The target is the bacterial large ribosomal subunit protein bL21: MYAVVKTGGKEYKISKGDLVRVEKLEGKVGDQVTLSDVLMVSDEGQVQVGTPFLANTMITGEIVQEIKGKKVLTYKMKRRKNYRRFKGHRQTYTYLKVNDIQTGTME

The starting antibody Fv, numbered sequentially along each chain: VH: QVQLQQWGAGLLKPSETLSLTCAVYGGSLKDVLLSWIRQPPGKGLEWIGEINLYGNTNYNPSLKSRVTMSVDTSKNQFSLKVSSVTAADTAVYFCARHNEIIMQDIVWGKGTTVTVSS VL: QSVLTQPPSASGTPGQRVSISCSGSSSMDGDYLVWWYQQLPGTAPKLLIFVNNYRPSGVPDRFSGSKSGTSASLAISGLRSEDEADYYCAAYVDSINAYVFGTGTKVTVL

In silico complex, binder last:
């Protein structure tokens, strides 16, 4: 069983028990969270697709860590001779432990 | 499930170019890092580099001058080339696929033995 | 060249607890995440621990990981003869922008 959930402007294919790197969520380490923007669920060959989101369907999970990703250089949009002004940037992510995929049921 | 199969020449002479290919079956190249790791006989694991489906690479600094990786998205394959090989490049070479989103989703190939002889 | 140092060997009798350290060099930021791999002779490495202390499905709970600062540890409780293998830590090292394996530890069951 897996679901596709939308959070932080991105879509994630997840299953119960996954540790998922998502865009930063509000909350603290240890917080329980609910994601309700579920685009689809697949369970043993049965697929439910939302229009755009499934009603009565949610992902429950726990925030287990915040982490910075790999360092990325920021390109400045100037004359080519001036673009040497690079700035380091590290995107912040949330590591989310998926506890359950709860479906309210469509046939 | 995702499986990796790898192949390439196993016996090389010094100064030749090592060339290996790894195919990804049953899985997407989206949001993954595709990597090569080697292990000389009786020694530890050495990460060689990684590539994503867009062709962006990151190489071990100690090998960077001799290493080229590529990806062929139409065949779901990625490749390693190591130029100017010596006996020090004799190793078992593994390909691997590491999901950037699902942290436990890591798959390894079975390894290819490469021997550089005289 | 590795910046993650492990003891070259560790040993125990069946039922004992064995711990393997993985120490980052002083130049490493303490924020790195650690993976642990088991390698049986003649095989590819198998993931034991990811993101410091999580176990993938199918890995027995007698394997545990921890990390504090630049030091990480793998513990094997209730040691069994099938645990005789090589063990590697691994991490992404920001200072060199590369993924690095530890030096490796051979575990022997006496």
């Amino acid at each position: 069983m897996y679901a596709v959930v939308k959070t932080g402007g991105k879509e994630y294919k997840i299953s119960k028990g996954d540790l998922v790197r998502v865009e930063k969520l509000e909350g603290k380490v240890g917080d329980q969270v609910t994601l309700s923007d579920v685009l689809m669920v697949s369970d043993e060959g049965q697929v439910q697709v939302g229009t755009p989101f499934l009603a009565n369907t949610m992902i429950t999970g726990e925030i287990v860590q915040e982490i910075k990703g790999k360092k990325v250089l920021t390109y400045k949009m100037k004359r080519r001779k001036n673009y040497r002004r690079f700035k380091g940037h590290r995107q912040t992510y949330t590591y989310l432990k998926v506890n359950d995929i709860q479906t309210g049921t469509m046939e | 499930q995702v499986q990796l199969q790898q192949w390439g020449a196993g016996l090389l002479k010094p100064s030749e170019t090592l060339s290996l290919t790894c195919a990804v079956y049953g899985g997407s190249l989206k949001d993954v890092l595709l990597s090569w790791i080697r292990q000389p006989p009786g020694k530890g694991l050495e990460w060689i580099g990684e590539i994503n489906l867009y062709g962006n690479t990151n190489y071990n600094p100690s090998l960077k001058s001799r290493v080229t990786m590529s990806v062929d998205t139409s065949k779901n394959q990625f490749s390693l080339k190591v130029s100017s090989v010596t006996a020090a490049d004799t190793a078992v070479y593994f390909c691997a696929r590491h999901n950037e989103i699902i942290m436990q989703d890591i798959v390894w190939g079975k390894g290819t033995t490469v021997t550089v002889s005289s | 060249q590795s910046v993650l140092t492990q003891p070259p060997s560790a040993s125990g009798t069946p039922g004992q607890r064995v711990s393997i350290s993985c120490s980052g060099s002083s130049s490493m930021d303490g924020d790195y995440l650690v993976w642990w791999y088991q390698q049986l002779p003649g095989t590819a490495p198998k993931l034991l621990i990811f993101v410091n202390n999580y176990r993938p499905s199918g890995v027995p709970d007698r394997f545990s990981g921890s990390k504090s600062g630049t030091s990480a540890s793998l513990a094997i409780s209730g040691l069994r003869s099938e645990d005789e293998a090589d063990y590697y830590c691994a991490a992404y090292v920001d200072s060199i922008n590369a993924y690095v394996f530890g030096t490796g530890t051979k575990v022997t069951v006496l």

All structures and binding changes here are predicted by a model, not measured.

## Heavy-chain 103 and light-chain 96

What happens if we change heavy-chain Met103 to Pro in CDR-H3 and light-chain Ile96 to Leu in CDR-L3? Computed binding stays about the same, and the starting design remains the running best.

Proline still rests against target Leu19 and Tyr95, but it has no backbone NH, and the backbone hydrogen bond with Leu19 disappears. Contacts from other binder residues to target Asp18 and Ile67 also go, while light-chain 96 makes no lasting contact in either form. The contacts do not explain why these losses cost so little.

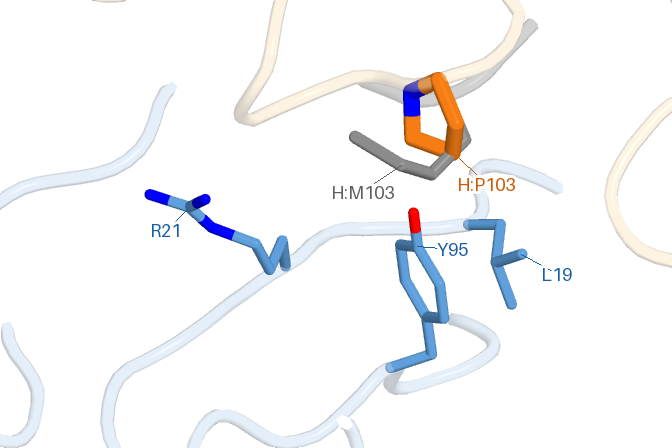
Heavy-chain Met103 to Pro, with the old side chain gray, the new one orange, and target Leu19, Arg21 and Tyr95 blue. Here and below, any dashes link polar atoms that lie close in one sampled model; the discussion ignores those that don't recur across predictions.

## Light-chain 33 and 51

How much do two conservative light-chain substitutions matter, Leu33 to Val in CDR-L1 and Val51 to Leu in CDR-L2? Computed binding goes down sharply, and the pair is dropped.

In the running best, Leu33 touches target Ile67 and Tyr95, and Val51 touches target Leu19 and Tyr95. The variant cannot be placed reliably on the target. Shortening one side chain while lengthening the other may spoil the fit against this hydrophobic patch.

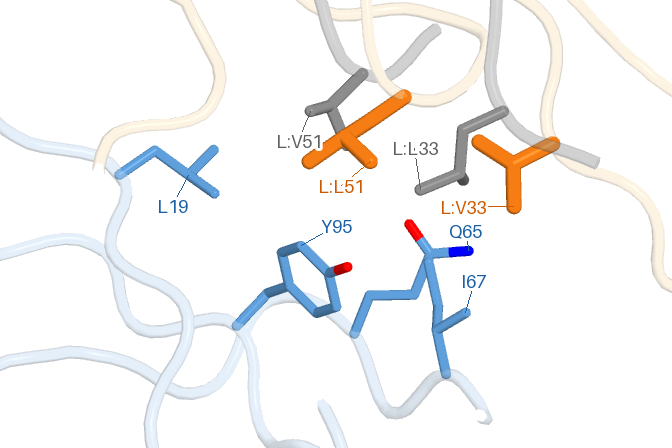
Light-chain Leu33 to Val and Val51 to Leu, near target Leu19, Ile67 and Tyr95.

## Light-chain 33

What about light-chain Leu33 to Val alone? Computed binding holds level, so the running best keeps its leucine.

The shorter valine gives up target Ile67 but still reaches Tyr95. This suggests that the previous drop comes from light-chain Leu51, either by itself or in combination with Val33.

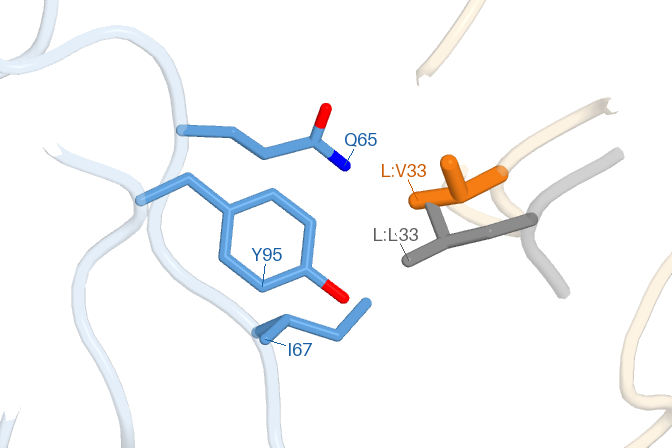
Light-chain Leu33 to Val, beside target Gln65, Ile67 and Tyr95.

## Heavy-chain 100 and 102

In CDR-H3, what follows from heavy-chain Glu100 to Arg with Ile102 to Met? Computed binding goes down a long way, and neither is kept.

Glu100 only grazes target Arg21, while Ile102 lies against target Asp18 and Val20. The variant has no dependable bound structure. An arginine could repel Arg21, and flexible methionine could fit less snugly than branched isoleucine, but we cannot separate the two effects.

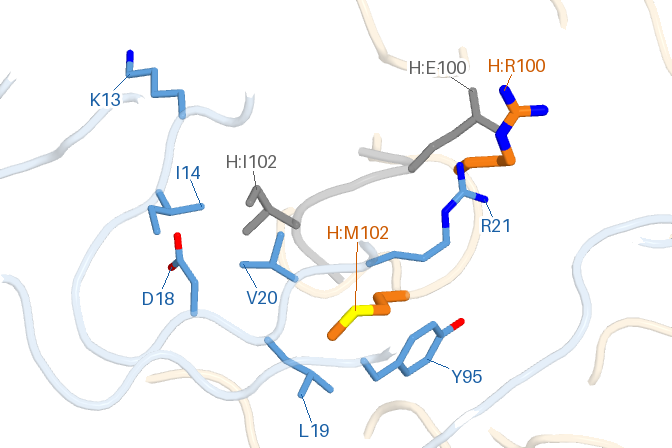
Heavy-chain Glu100 to Arg and Ile102 to Met, laid onto the earlier pose near target Asp18, Val20 and Arg21.

## Heavy-chain 101 and light-chain 92

What would you expect from heavy-chain Ile101 to Val with light-chain Tyr92 to His? There is no real change in computed binding, and the running best stands.

Valine keeps both the contact with target Tyr12 and the backbone hydrogen bond with target Arg21. In CDR-L3, histidine lies against target Lys70 as tyrosine does. The smaller side chains appear to do the same jobs.

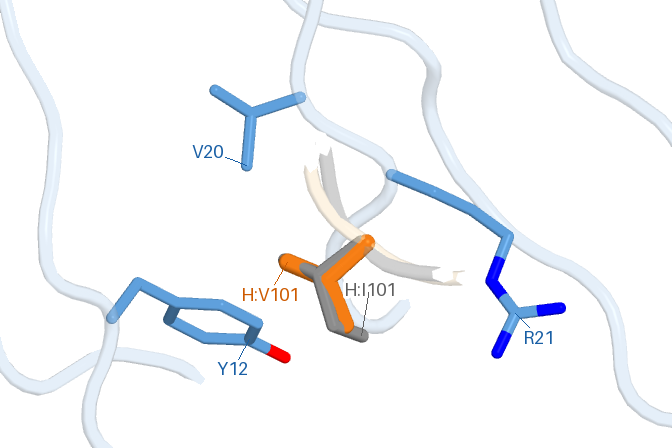
Heavy-chain Ile101 to Val, with target Tyr12, Val20 and Arg21.

## Heavy-chain 33 and 104

Suppose we add two charges, heavy-chain Leu33 to Glu in CDR-H1 and Gln104 to Arg in CDR-H3: what is the result? Computed binding goes down, so both are set aside.

Heavy-chain 33 only brushes target Lys70 either way. Gln104 hydrogen-bonds to target Asp18 and to the backbone of target Leu19, whereas arginine forms a salt bridge with Asp18 and loses the backbone bond. The charge pair may not repay that loss, though Glu33 could also contribute.

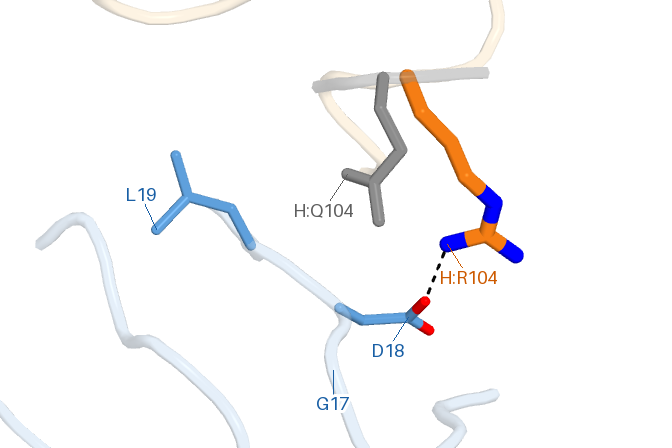
Heavy-chain Gln104 to Arg, beside target Gly17, Asp18 and Leu19.

## Heavy-chain 99 and light-chain 54

Where do heavy-chain Asn99 to Ser and light-chain Tyr54 to Phe take us? Computed binding goes up, and both enter the running best.

Heavy-chain 99, in CDR-H3, has no persistent target contact before or after. In CDR-L2, Phe54 keeps tyrosine's contacts with target Leu19 and Val64 and adds Lys97. Heavy-chain Gln104 also gains a hydrogen bond to the backbone of target Gly17. A ring without its hydroxyl may settle better on this largely nonpolar surface, although serine could be helping through loop shape.

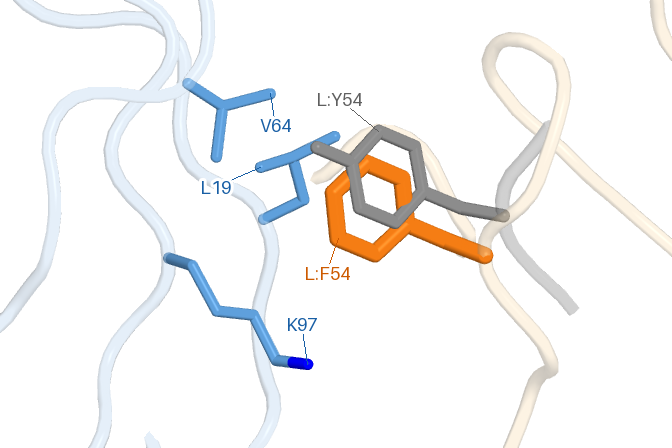
Light-chain Tyr54 to Phe, with target Leu19, Val64 and Lys97.

## Heavy-chain 103 and light-chain 54

What if heavy-chain Met103 to Pro is now paired with light-chain Phe54 to Tyr? This time computed binding goes down, and Met103 and Phe54 stay.

Tyrosine loses target Lys97, and proline again loses the backbone bond with target Leu19. Nearby, heavy-chain Ile102 leaves target Asp18, and Gln104 loses its bonds to the target backbone. Since proline was tolerated earlier, suspicion falls on the restored hydroxyl, but proline may cost more in this setting.

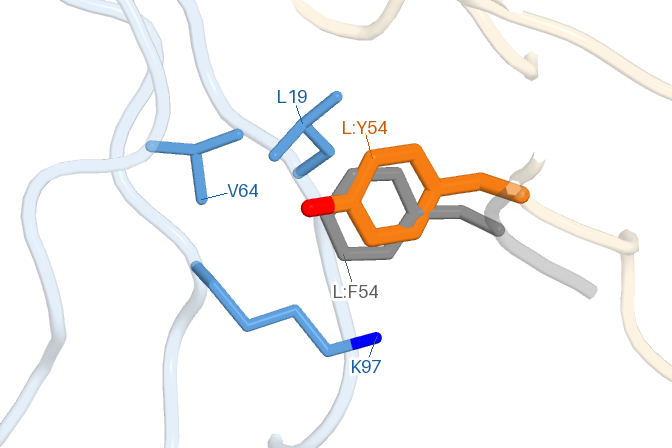
Light-chain Phe54 to Tyr, with target Leu19, Val64 and Lys97.

## Heavy-chain 50 and 102

How does the design respond to heavy-chain Glu50 to Tyr in CDR-H2 together with Ile102 to Lys? Computed binding goes down steeply, and the variant is discarded.

Glu50 forms a salt bridge with target Lys70, and tyrosine offers no steady contact in its place. Lys102 trades packing against target Asp18 and Val20 for a salt bridge with Asp18 and a hydrogen bond to the target Lys13 backbone. Heavy-chain Gln104 also loses target Gly17. The new polar contacts apparently fail to cover the combined losses.

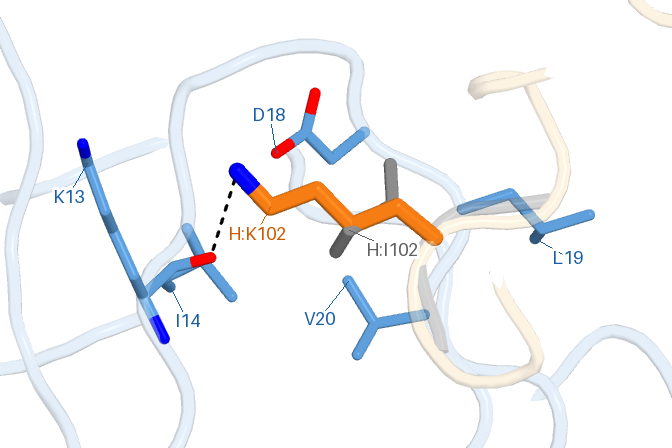
Heavy-chain Ile102 to Lys, near target Lys13, Asp18 and Val20.

## Light-chain 54

What does light-chain Phe54 to Leu do by itself? Computed binding goes down, so phenylalanine is retained.

Leucine still touches target Leu19 but no longer reaches Val64 or Lys97, and heavy-chain Gln104 loses its bond to target Gly17. Hydrophobic character alone seems insufficient here. The broad ring probably spans a surface that leucine cannot cover.

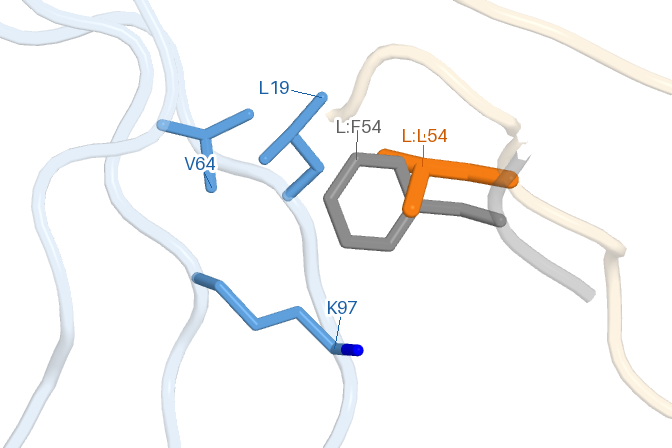
Light-chain Phe54 to Leu, with target Leu19, Val64 and Lys97.

## Heavy-chain 104 and light-chain 33

What comes of heavy-chain Gln104 to Leu with light-chain Leu33 to Lys? Computed binding goes down by a wide margin, leaving the running best unchanged.

No trustworthy pose emerges, so we reason from the old contacts. Leucine's side chain cannot make glutamine's hydrogen bonds to target Gly17, Asp18 and Leu19. Lysine brings a charge to the nonpolar contact with target Ile67 and Tyr95. Either mismatch could be responsible.

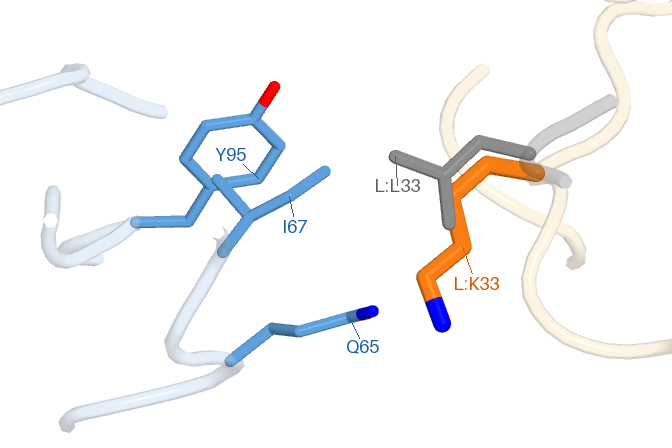
Light-chain Leu33 to Lys, laid onto the earlier pose beside target Gln65, Ile67 and Tyr95.

## Heavy-chain 100 and 101

And if two neighbours change together, heavy-chain Glu100 to Asp and Ile101 to Lys? Computed binding goes far down, and neither is carried forward.

In the running best, both positions hydrogen-bond with target Arg21, and Ile101 leans on target Tyr12. The variant docks differently: Asp100 forms a salt bridge with target Lys97, while Lys101 forms one with target Asp18 and bonds backbone to backbone with Gly17. These attractive contacts replace the original arrangement, which appears to be the better fit.

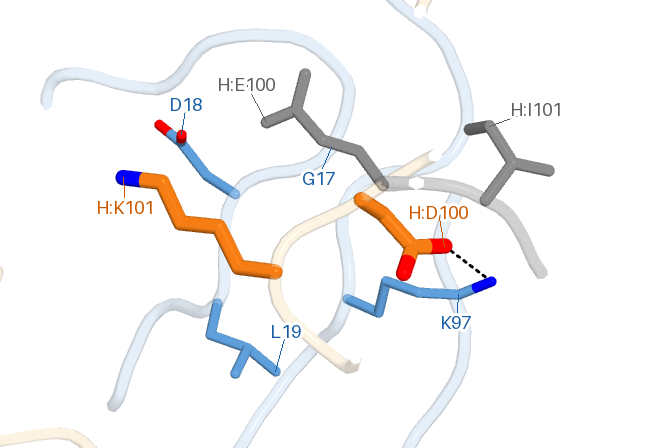
Heavy-chain Glu100 to Asp and Ile101 to Lys, with the old binder laid onto the new pose near target Gly17, Asp18 and Lys97.

## Heavy-chain 102 and light-chain 92

How do heavy-chain Ile102 to Asp and light-chain Tyr92 to Phe fare? They send computed binding sharply down and are not adopted.

The model cannot settle on a placement. Aspartate would put a negative charge where isoleucine meets target Asp18 and Val20, so repulsion and lost packing are plausible causes. Phenylalanine preserves the ring that lies against target Lys70 and looks the milder substitution, but it is not tested alone.

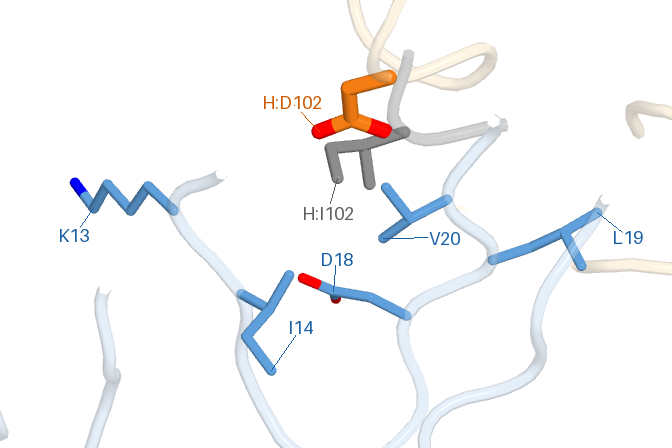
Heavy-chain Ile102 to Asp, near target Ile14, Asp18 and Val20.

## Heavy-chain 101

What is your guess for heavy-chain Ile101 to Gln alone? Computed binding goes up, and Gln101 joins the running best.

Glutamine keeps the contact with target Tyr12 and the backbone bond with Arg21, and adds a hydrogen bond to the backbone of target Glu11. Its longer reach and polar tip probably account for the gain. Light-chain Phe54 meanwhile loses target Lys97, so that contact seems dispensable.

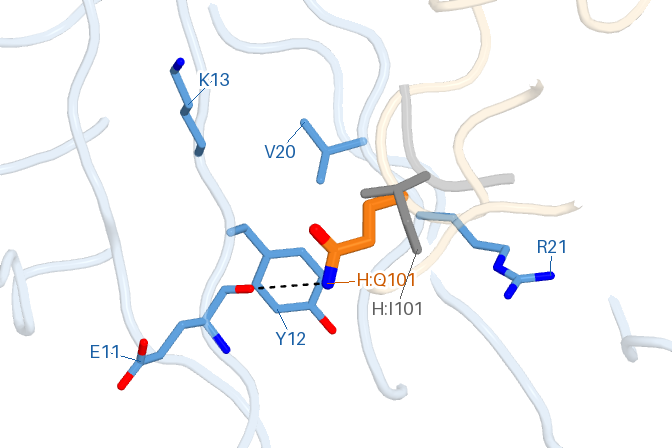
Heavy-chain Ile101 to Gln, with target Glu11, Tyr12 and Arg21.

## Heavy-chain 100 and light-chain 31

What happens when two acids become aromatic, heavy-chain Glu100 to Tyr and light-chain Asp31 to Trp? Computed binding goes down heavily, and both acids stay.

Glu100 sits at the edge of contact with target Arg21, and Asp31, in CDR-L1, touches target Ile67. The variant yields no reliable complex. Added bulk or lost negative charge could matter, but these modest contacts do not explain so large a fall.

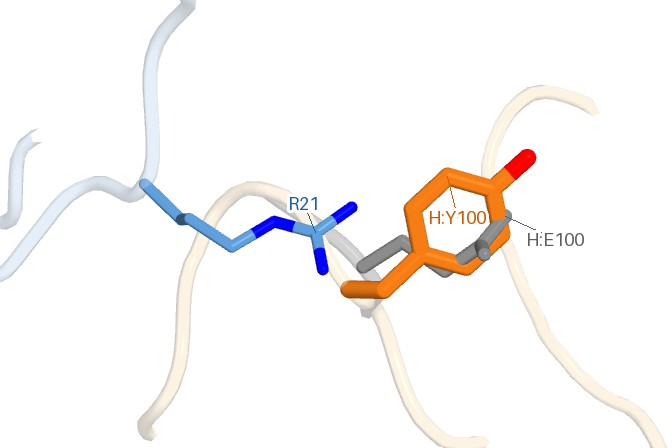
Heavy-chain Glu100 to Tyr, near target Arg21.

## Heavy-chain 104

What is the effect of heavy-chain Gln104 to Tyr on its own? Computed binding goes down greatly, so glutamine remains.

Glutamine's amide can both donate and accept hydrogen bonds, and here it engages target Asp18 and the backbone of Gly17 and Leu19. With tyrosine, the binder's placement becomes uncertain. A rigid ring tipped with a hydroxyl probably cannot reproduce that geometry.

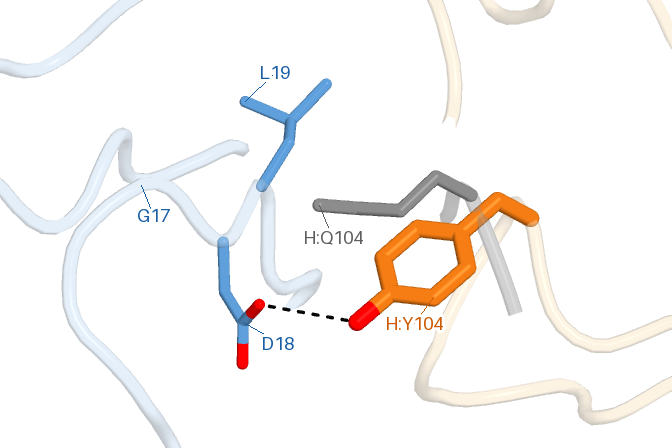
Heavy-chain Gln104 to Tyr, beside target Gly17, Asp18 and Leu19.

## Heavy-chain 101 and light-chain 92 again

What do we get from heavy-chain Gln101 to Tyr with light-chain Tyr92 to Gln? Computed binding goes up, making this variant the running best.

Tyr101 keeps target Tyr12 and the Arg21 backbone bond, adds packing against Val20, and hydrogen-bonds to the backbone of target Lys13 in place of Glu11. Gln92 lets go of target Lys70. Elsewhere, heavy-chain Ile102 loses target Val20, heavy-chain Gln104 its hydrogen bond to target Asp18, and light-chain Val51 its contact with target Tyr95. The new ring plausibly outweighs these losses, though the gain belongs to the pair.

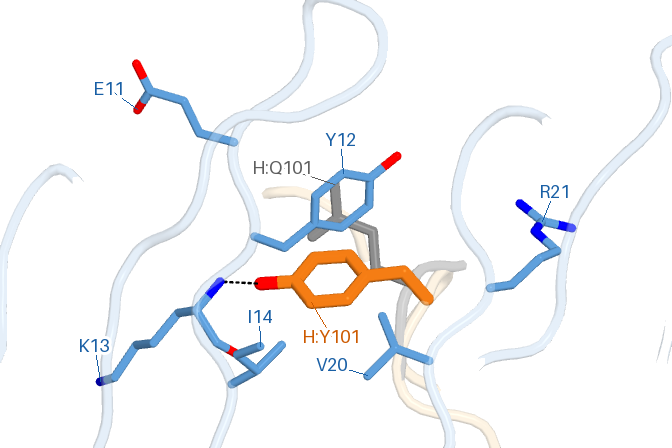
Heavy-chain Gln101 to Tyr, with target Tyr12, Lys13, Val20 and Arg21.

## Heavy-chain 101 again

How does a different ring compare, heavy-chain Tyr101 to Trp? Computed binding goes down markedly, and tyrosine stays.

Tryptophan retains target Tyr12 and the Arg21 backbone bond but loses Val20 and the bond to Lys13. Heavy-chain Ile102 regains target Val20 and Gln104 its bond to target Asp18, without rescuing the variant. The larger ring may fit awkwardly, and it lacks the hydroxyl that appears to reach the target backbone.

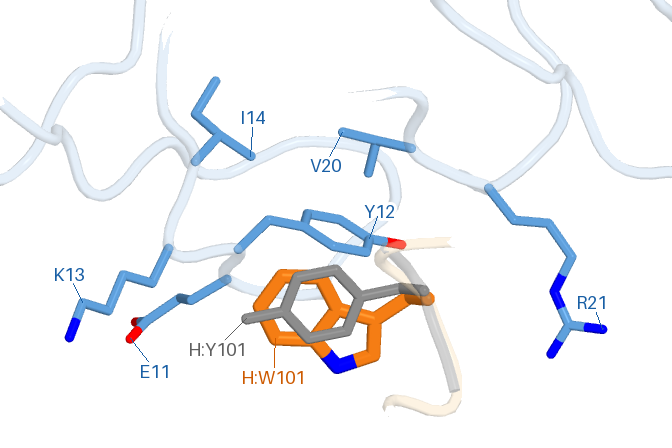
Heavy-chain Tyr101 to Trp, with target Tyr12, Lys13, Val20 and Arg21.

## What the predictions favor

The best design overall carries heavy-chain Asn99 to Ser and Ile101 to Tyr, with light-chain Tyr54 to Phe and Tyr92 to Gln. Its computed binding is far above that of the start, and its interface is predicted with confidence.

Its sequence: VH: QVQLQQWGAGLLKPSETLSLTCAVYGGSLKDVLLSWIRQPPGKGLEWIGEINLYGNTNYNPSLKSRVTMSVDTSKNQFSLKVSSVTAADTAVYFCARHSEYIMQDIVWGKGTTVTVSS VL: QSVLTQPPSASGTPGQRVSISCSGSSSMDGDYLVWWYQQLPGTAPKLLIFVNNFRPSGVPDRFSGSKSGTSASLAISGLRSEDEADYYCAAQVDSINAYVFGTGTKVTVL

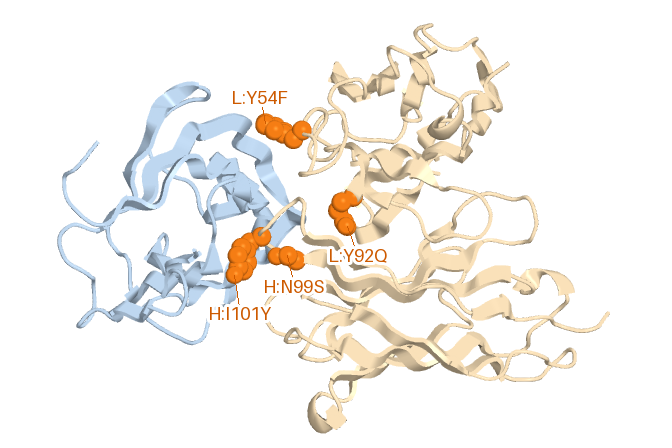
The whole final complex, with the target pale blue, the binder pale orange, and side chains that differ from the start as orange spheres.

So what does this target want? The predictions favor a CDR-H3 that runs along the target strand from Gly17 to Arg21, with heavy-chain 101 and 103 bonding backbone to backbone with target Arg21 and Leu19. At heavy-chain 101, they prefer an uncharged side chain that both lies against target Tyr12 and hydrogen-bonds to the nearby backbone, as glutamine and tyrosine do. Beside it, they favor keeping nonpolar Ile102 and Met103 for packing, and Gln104 for its bonds to the target backbone.

On the light chain, they favor nonpolar cover for target Leu19, Val64, Ile67 and Tyr95, supplied by Leu33, Phe50, Val51 and Phe54. At the rim of the final model, light-chain Asp29 forms a salt bridge with target Arg90.

Single substitutions argue against tryptophan at heavy-chain 101, tyrosine at heavy-chain 104 and leucine at light-chain 54. Paired substitutions, with less certainty, argue against enlarging light-chain Val51, replacing heavy-chain Glu100, or putting a charge at heavy-chain 101, 102 or 104 or light-chain 33. In every variant that gains a salt bridge to target Asp18, computed binding goes down, so along this strand the predictions favor close packing and hydrogen bonds to the backbone over added charge.